Fitting a nanobody to a NUDIX domain-containing protein

The surface our nanobody covers is an exposed strand edge, the end of a nearby helix and a C-terminal tail, with hydrophobic side chains lying among charged ones. It belongs to a NUDIX domain-containing protein from Alphaproteobacteria.

The target sequence: MQRWWGEPFSGAKLALIHDGAVVAYRRDEKAGIPFPGQWDLPGGGREGAESPEGCVSRELHEEFGLVLPASRLIWSRRYAARSDAGLCSFFFGAIGCGHEIDRIAFGSEGICWTMMPIDEFVSRQDAVPGLRARLADCVADLGGLGRITPPA

The starting nanobody, numbered sequentially rather than by an antibody scheme: QVQLVESGGGLVQAGGSLRLSCAASGRTVSDLNMGWFRQAPGKEREFVAAIIKDDGAPYYADSVKGRFTISRDNAKNTVYLQMNSLKPEDTAVYYCAARKEGIVNIVGPDSYDYWGQGTQVTVSS

Every structure here is predicted, and every verdict on binding is computed from those structures rather than measured.

At the start, the binder's CDR3 runs along the strand, with Val104 and Ile106 making backbone hydrogen bonds to target Ser76 and Ile74. Binder Ile103 and Ile106 lean on target Ile74, and binder Asn105 meets target Trp75 and Asp141. From CDR2, Pro58 and Tyr59 reach the target's tail. Each candidate makes two mutations in the running best, which for now is this starting nanobody.

Relative to the running best, is a candidate with leucine in place of Pro58 and glutamate in place of Tyr59 predicted to bind more tightly or more loosely?

Prediction: Far more loosely. In the running best, Pro58 rests on target Ile148, while Tyr59 lies against target Ile74, Ile95 and Arg147 and hydrogen-bonds to that arginine. The candidate cannot be placed reliably. A carboxylate beside two isoleucines is plausibly costly, though either mutation could contribute.

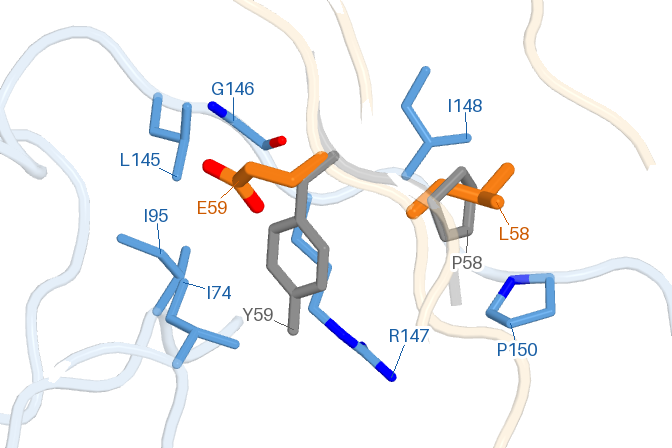
Glutamate in place of Tyr59 and leucine in place of Pro58 are laid onto the earlier pose, old side chains gray and new orange, with target residues including Ile74, Arg147 and Ile148 in blue. In every panel, a dashed line is a polar contact in that particular model; a bond that most other predictions lack is treated as absent in the text.

Would arginine in place of Tyr59 and lysine in place of Asn105 be a gain or a loss for modelled binding?

Prediction: A large loss, with no dependable bound structure. Lysine might seem a natural partner for target Asp141, but it is much longer than the asparagine that hydrogen-bonds there. Arginine, meanwhile, would bring positive charge near target Arg147. Either mismatch may matter.

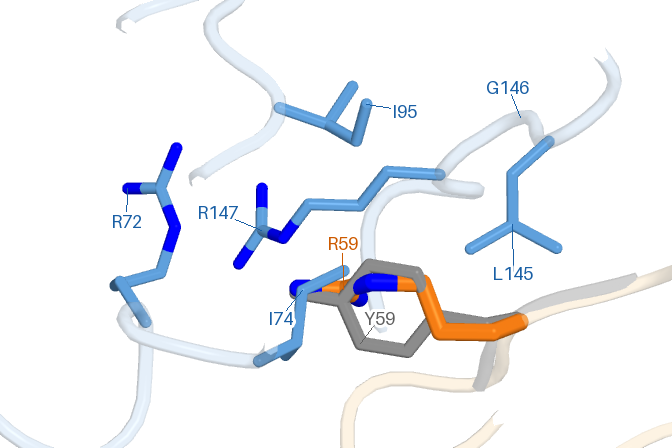
Arginine in place of Tyr59 is laid onto the earlier pose beside target Ile74, Ile95 and Arg147.

Is predicted binding worse or better with histidine in place of Ile103 and valine in place of Asn105?

Prediction: Much worse. No convincing complex emerges, so we can only reason from the old CDR3 contacts. Histidine offers target Ile74 a more polar neighbour than isoleucine does, and valine has no amide to offer target Asp141.

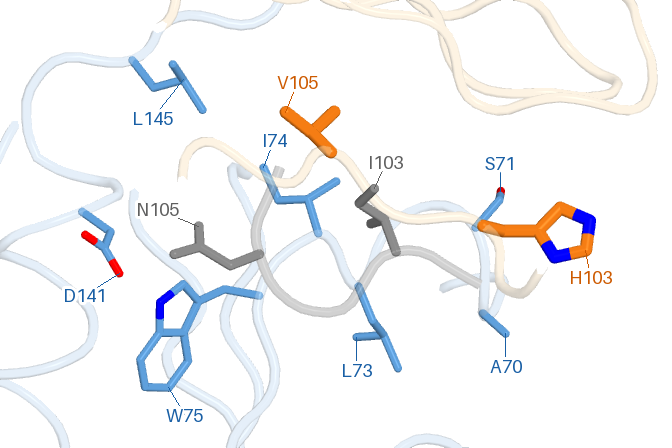
Valine in place of Asn105 and histidine in place of Ile103 are laid onto the earlier pose near target Ile74, Trp75 and Asp141.

With tryptophan in place of Tyr59 and alanine in place of Val104, does the candidate gain or lose computed affinity?

Prediction: It loses affinity. Tryptophan keeps target Ile74 but leaves Ile95 and Arg147 for Arg72 and the tail from Ile148 to Pro151. The binder shifts, and its hydrogen bonds to target Ser76 and Asp141 disappear, although its Asp55 gains one to target Ser71. Perhaps the larger ring pulls CDR3 out of line, but alanine may share the blame.

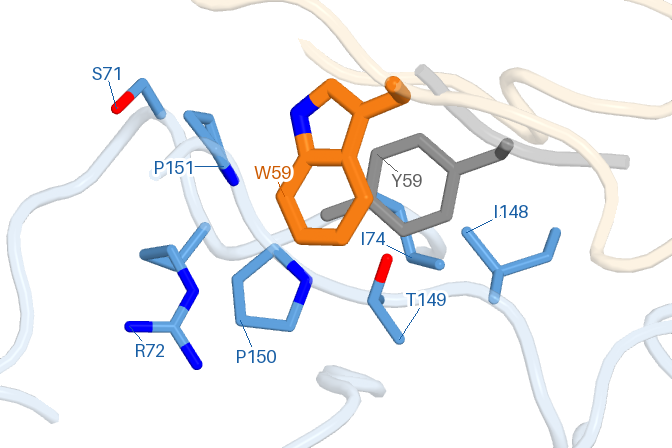
Tryptophan in place of Tyr59 appears with target Arg72, Ile74, Ile148 and Pro151.

Would leucine in place of Ile52 and alanine in place of Pro58 be expected to disrupt binding?

Prediction: No, binding looks about the same. Leucine, like isoleucine, only grazes target Ser71 and Ile74. Alanine trades proline's packing against target Ile148 for a backbone hydrogen bond to it, possibly an even exchange. Neither CDR2 mutation is kept.

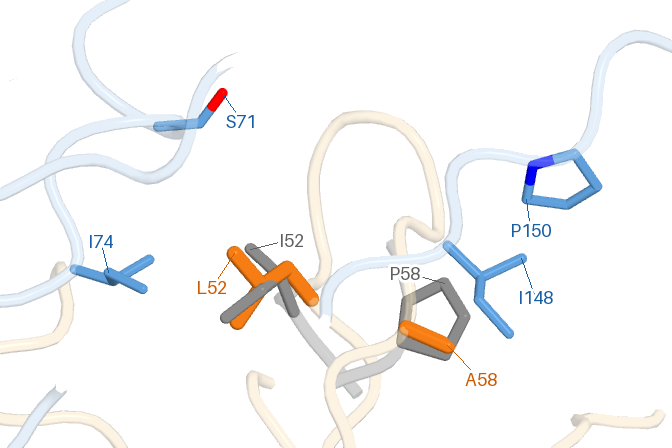
Alanine in place of Pro58 and leucine in place of Ile52 appear with target Ser71, Ile74 and Ile148.

Is a candidate with arginine in place of Val104 and leucine in place of Val107 predicted to be better, worse or the same?

Prediction: Worse. Arginine preserves the backbone bond to target Ser76. Leucine, longer than valine, meets target Leu142 instead of Asp141 and Leu145, and binder Asn105 loses its hydrogen bond to Asp141. This end of CDR3 may sit less comfortably.

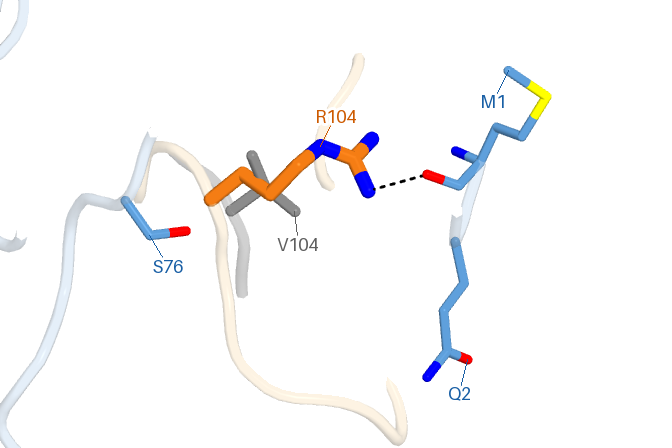
Arginine in place of Val104 appears with target Met1, Gln2 and Ser76.

Do threonine in place of Pro58 and serine in place of Asn105 make a tighter or a looser modelled binder?

Prediction: Looser. Serine seems too short to do asparagine's work at target Trp75 and Asp141, and threonine only skims the tail. Binder Tyr60 also lets go of target Gly146 and Ile148, and new contacts at target Ser71 apparently fail to compensate.

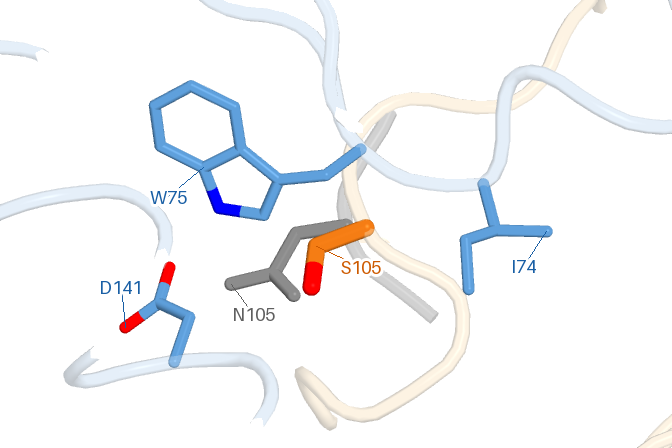
Serine in place of Asn105 appears with target Ile74, Trp75 and Asp141.

Would glycine in place of Asn105 and aspartate in place of Ile106 be a predicted gain or loss?

Prediction: A large loss, and the binder's placement becomes uncertain. Glycine removes the side chain that meets target Trp75 and Asp141, while aspartate puts charge where isoleucine covers target Ile74. Together they probably unsettle the pairing with the strand.

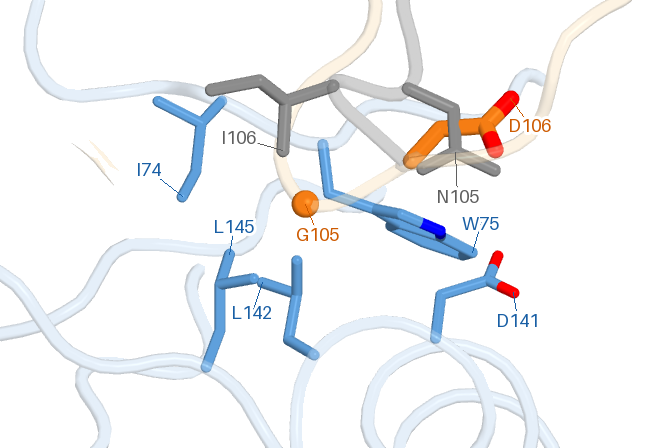
Aspartate in place of Ile106 and glycine in place of Asn105 are laid onto the earlier pose near target Ile74, Trp75 and Asp141.

Is computed binding worse or better with isoleucine in place of Tyr59 and methionine in place of Val107?

Prediction: Far worse, with no trustworthy structure to inspect. Both newcomers are hydrophobic, so that property alone seems insufficient. Isoleucine lacks tyrosine's reach and its hydrogen bond to target Arg147, and methionine may crowd valine's spot beside target Asp141 and Leu145.

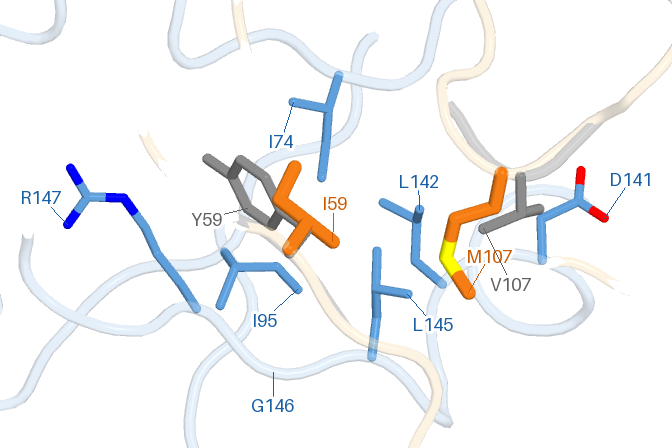
Isoleucine in place of Tyr59 and methionine in place of Val107 are laid onto the earlier pose near target Ile74, Asp141 and Leu145.

Given histidine in place of Asn33 and aspartate in place of Val104, does the nanobody gain or lose predicted affinity?

Prediction: It gains affinity. In CDR1, Asn33 has no lasting contact, whereas the larger histidine reaches target Ser71. Aspartate keeps the backbone bond to target Ser76 and also nestles against it, and binder Ile52 now meets target Arg72. The wider coverage may explain the gain. Both mutations enter the running best.

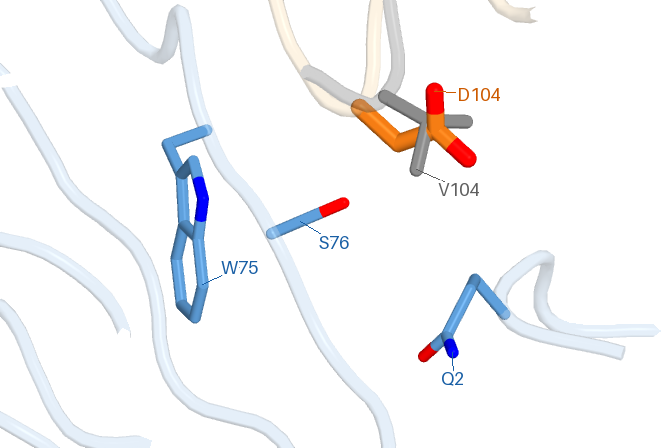
Aspartate in place of Val104 appears with target Gln2, Trp75 and Ser76.

Would threonine in place of Pro58 and leucine in place of Tyr59 disrupt modelled binding?

Prediction: No, they enhance it. Proline by now only brushes the tail, whereas threonine makes a backbone hydrogen bond to target Thr149. Leucine gives up tyrosine's contacts with target Ile74, Ile95, Leu145 and Arg147 for a hydrophobic one with Ile148. Binder Asp55 gains a salt bridge to target Arg72, and binder Lys53 a backbone hydrogen bond to target Ser71, suggesting that CDR2 settles better as a whole. Both mutations are carried forward.

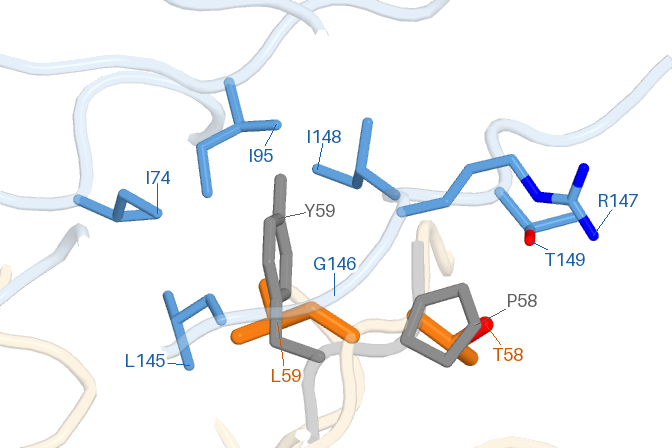
Leucine in place of Tyr59 and threonine in place of Pro58 appear with target Ile74, Ile148 and Thr149.

With alanine in place of Ile52 and proline in place of Ala57, should we expect binding to be better, worse or the same?

Prediction: Much worse. Ile52 presses against target Ser71, Arg72 and Ile74, but alanine scarcely reaches Ile74. Proline exchanges target Ile148 and Pro150 for Ile95 and Pro151, and binder His33 leaves target Ser71. Although other contacts form, lost bulk and a stiffer backbone may spoil the fit of CDR2.

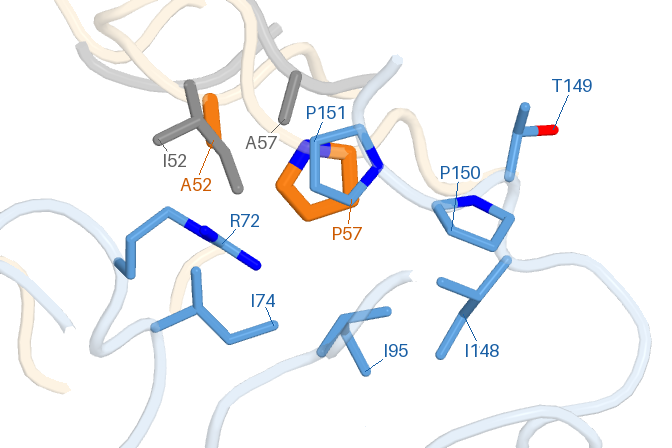
Proline in place of Ala57 and alanine in place of Ile52 appear with target Arg72, Ile74, Ile95 and Pro151.

Is the candidate with leucine in place of Ile52 and valine in place of Asp104 predicted to be a tighter or a looser binder?

Prediction: Tighter, and it becomes the running best. Leucine holds target Arg72 and Ile74, leaving Ser71 to binder Lys53. Valine drops aspartate's contact with target Met1 but keeps the backbone bond to Ser76. Binder Leu59 and Val107 gain target Ile74 and Leu142, respectively, and this hydrophobic packing may outweigh lost hydrogen bonds to target Asp141 and Gly144. Since Leu52 also appears in an earlier neutral pair, any benefit from it may depend on its neighbours.

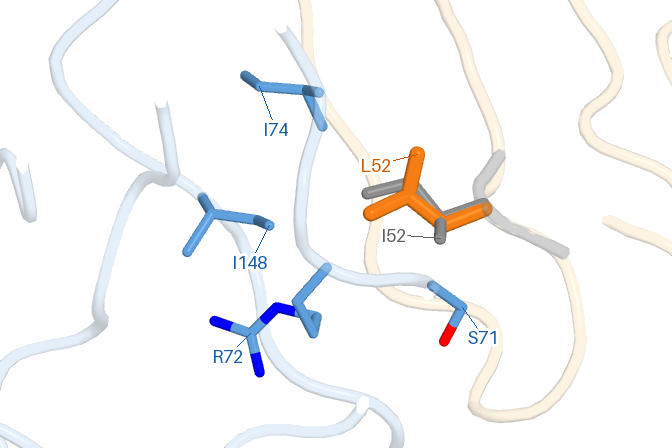
Leucine in place of Ile52 appears with target Ser71, Arg72 and Ile74.

Would tyrosine in place of Leu59 and proline in place of Val104 be a gain or a loss for computed binding?

Prediction: A large loss, leaving no credible docked arrangement. Val104 pairs its backbone with target Ser76, and proline, having no amide hydrogen, is generally poor at strand pairing. Tyrosine also puts a larger ring where leucine fits against target Ile74 and Ile148.

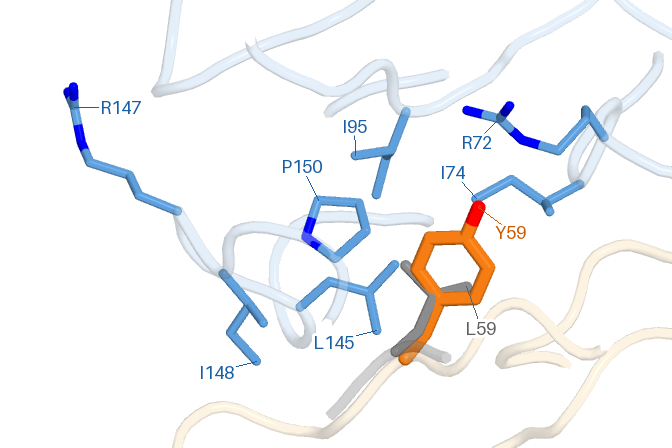
Tyrosine in place of Leu59 is laid onto the earlier pose near target Ile74, Ile95 and Ile148.

Is predicted binding worse or better with tyrosine in place of Leu59 and glutamate in place of Val104?

Prediction: Worse. Tyrosine adds target Ile95 and Leu145 to leucine's contacts, and glutamate keeps the backbone bond to target Ser76. Binder Asn105 regains target Asp141, but binder Ala57 and Val107 lose target Ile148 and Leu142. The contacts do not clearly explain the decline. Still, only position 104 separates this candidate from the previous one, so proline appears responsible for the steeper fall there.

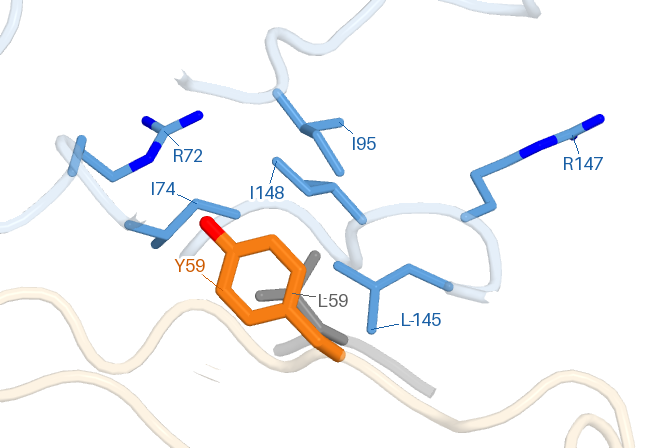
Tyrosine in place of Leu59 appears with target Ile74, Ile95, Leu145 and Ile148.

Does a candidate with histidine in place of Asp54 and glycine in place of Ile103 gain or lose modelled affinity?

Prediction: It loses a great deal, and no reliable complex results. Asp54 makes only glancing contact with target Ser71, whereas Ile103 covers target Ile74. Glycine removes that cover and makes CDR3 more flexible, so it is the likelier culprit, though it is not tested alone.

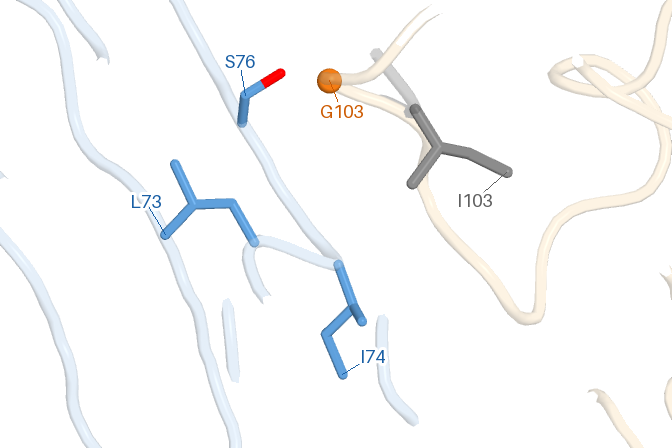
Glycine in place of Ile103 is laid onto the earlier pose beside target Leu73, Ile74 and Ser76.

Would serine in place of His33 and glutamate in place of Asp54 be expected to disrupt binding?

Prediction: Yes, binding weakens. Serine loses histidine's contact with target Ser71, and glutamate does not keep even aspartate's faint touch there. This fits the idea that binder position 33 needs some reach, without proving it.

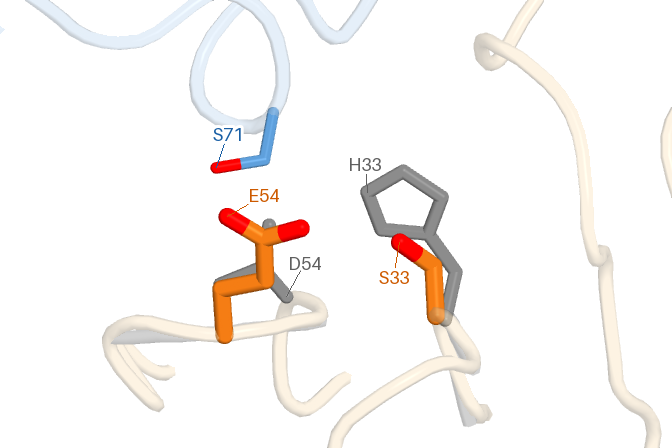
Glutamate in place of Asp54 and serine in place of His33 appear with target Ser71.

Is a candidate with serine in place of Asp54 and isoleucine in place of Leu59 predicted to be better, worse or the same as the running best?

Prediction: Far worse. Serine stays at the fringe of target Ser71, while isoleucine keeps target Ile74 but swaps Ile148 for Leu145. Framework contacts with the tail return, yet binder Lys53 leaves target Ser71 and the salt bridge from binder Asp55 to target Arg72 breaks. Isoleucine's branching near the backbone, or the loss of aspartate, may reshape CDR2.

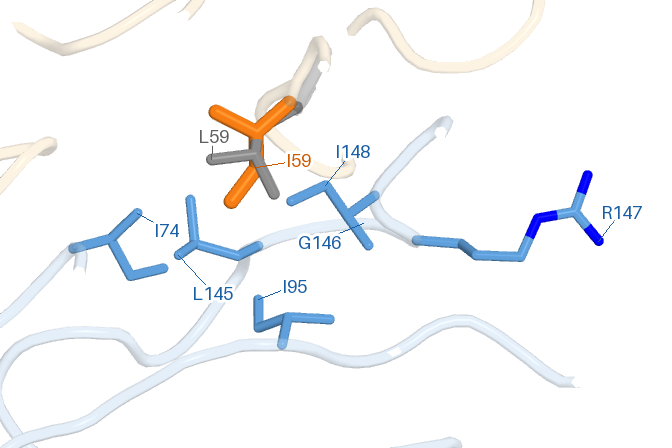
Isoleucine in place of Leu59 appears with target Ile74, Leu145 and Ile148.

The overall best carries histidine in place of Asn33, leucine in place of Ile52, threonine in place of Pro58 and leucine in place of Tyr59, with position 104 back at valine. It is predicted to bind far better than the start, and its interface is modelled with confidence.

Its sequence: QVQLVESGGGLVQAGGSLRLSCAASGRTVSDLHMGWFRQAPGKEREFVAAILKDDGATLYADSVKGRFTISRDNAKNTVYLQMNSLKPEDTAVYYCAARKEGIVNIVGPDSYDYWGQGTQVTVSS

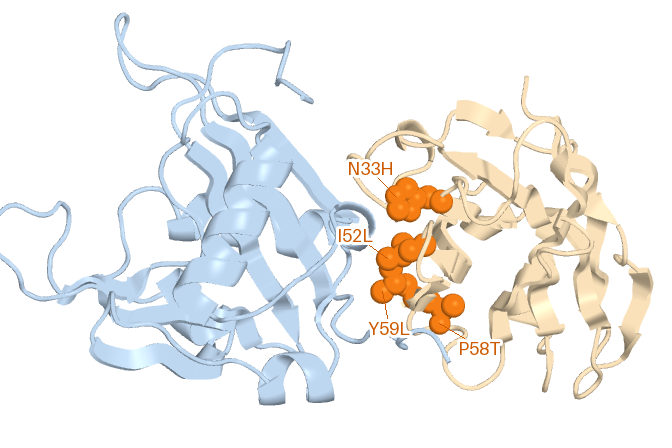
The whole final complex shows the target in pale blue and the binder in pale orange, with side chains that differ from the start as orange spheres.

So what does this target want from a binder? The predictions favor hydrophobic cover for target Ile74, supplied by binder Leu52, Leu59, Ile103 and Ile106, and a CDR3 backbone that pairs with the strand through positions 104 and 106. Both valine and aspartate at 104 appear in improved candidates. Binder Asn105 lies against target Trp75, and every candidate replacing it fares worse, although its hydrogen bond to target Asp141 seems dispensable. The binder's compact Val107 suits target Leu142 and Leu145.

Around that core, the predictions favor binder side chains long enough to reach target Ser71, as His33 and Lys53 are, and an acidic Asp55 facing target Arg72. Binder Ala57 and Leu59 hold the tail at target Ile148, while the backbone of binder Thr58 pairs with target Thr149.

Because the mutations come in pairs, the warnings are inferences. In the binder, the predictions argue against shrinking positions 52 or 103, putting charge at 59 or 106, placing proline at 57 or 104, lengthening 107, or assuming that isoleucine can stand in for leucine at 59.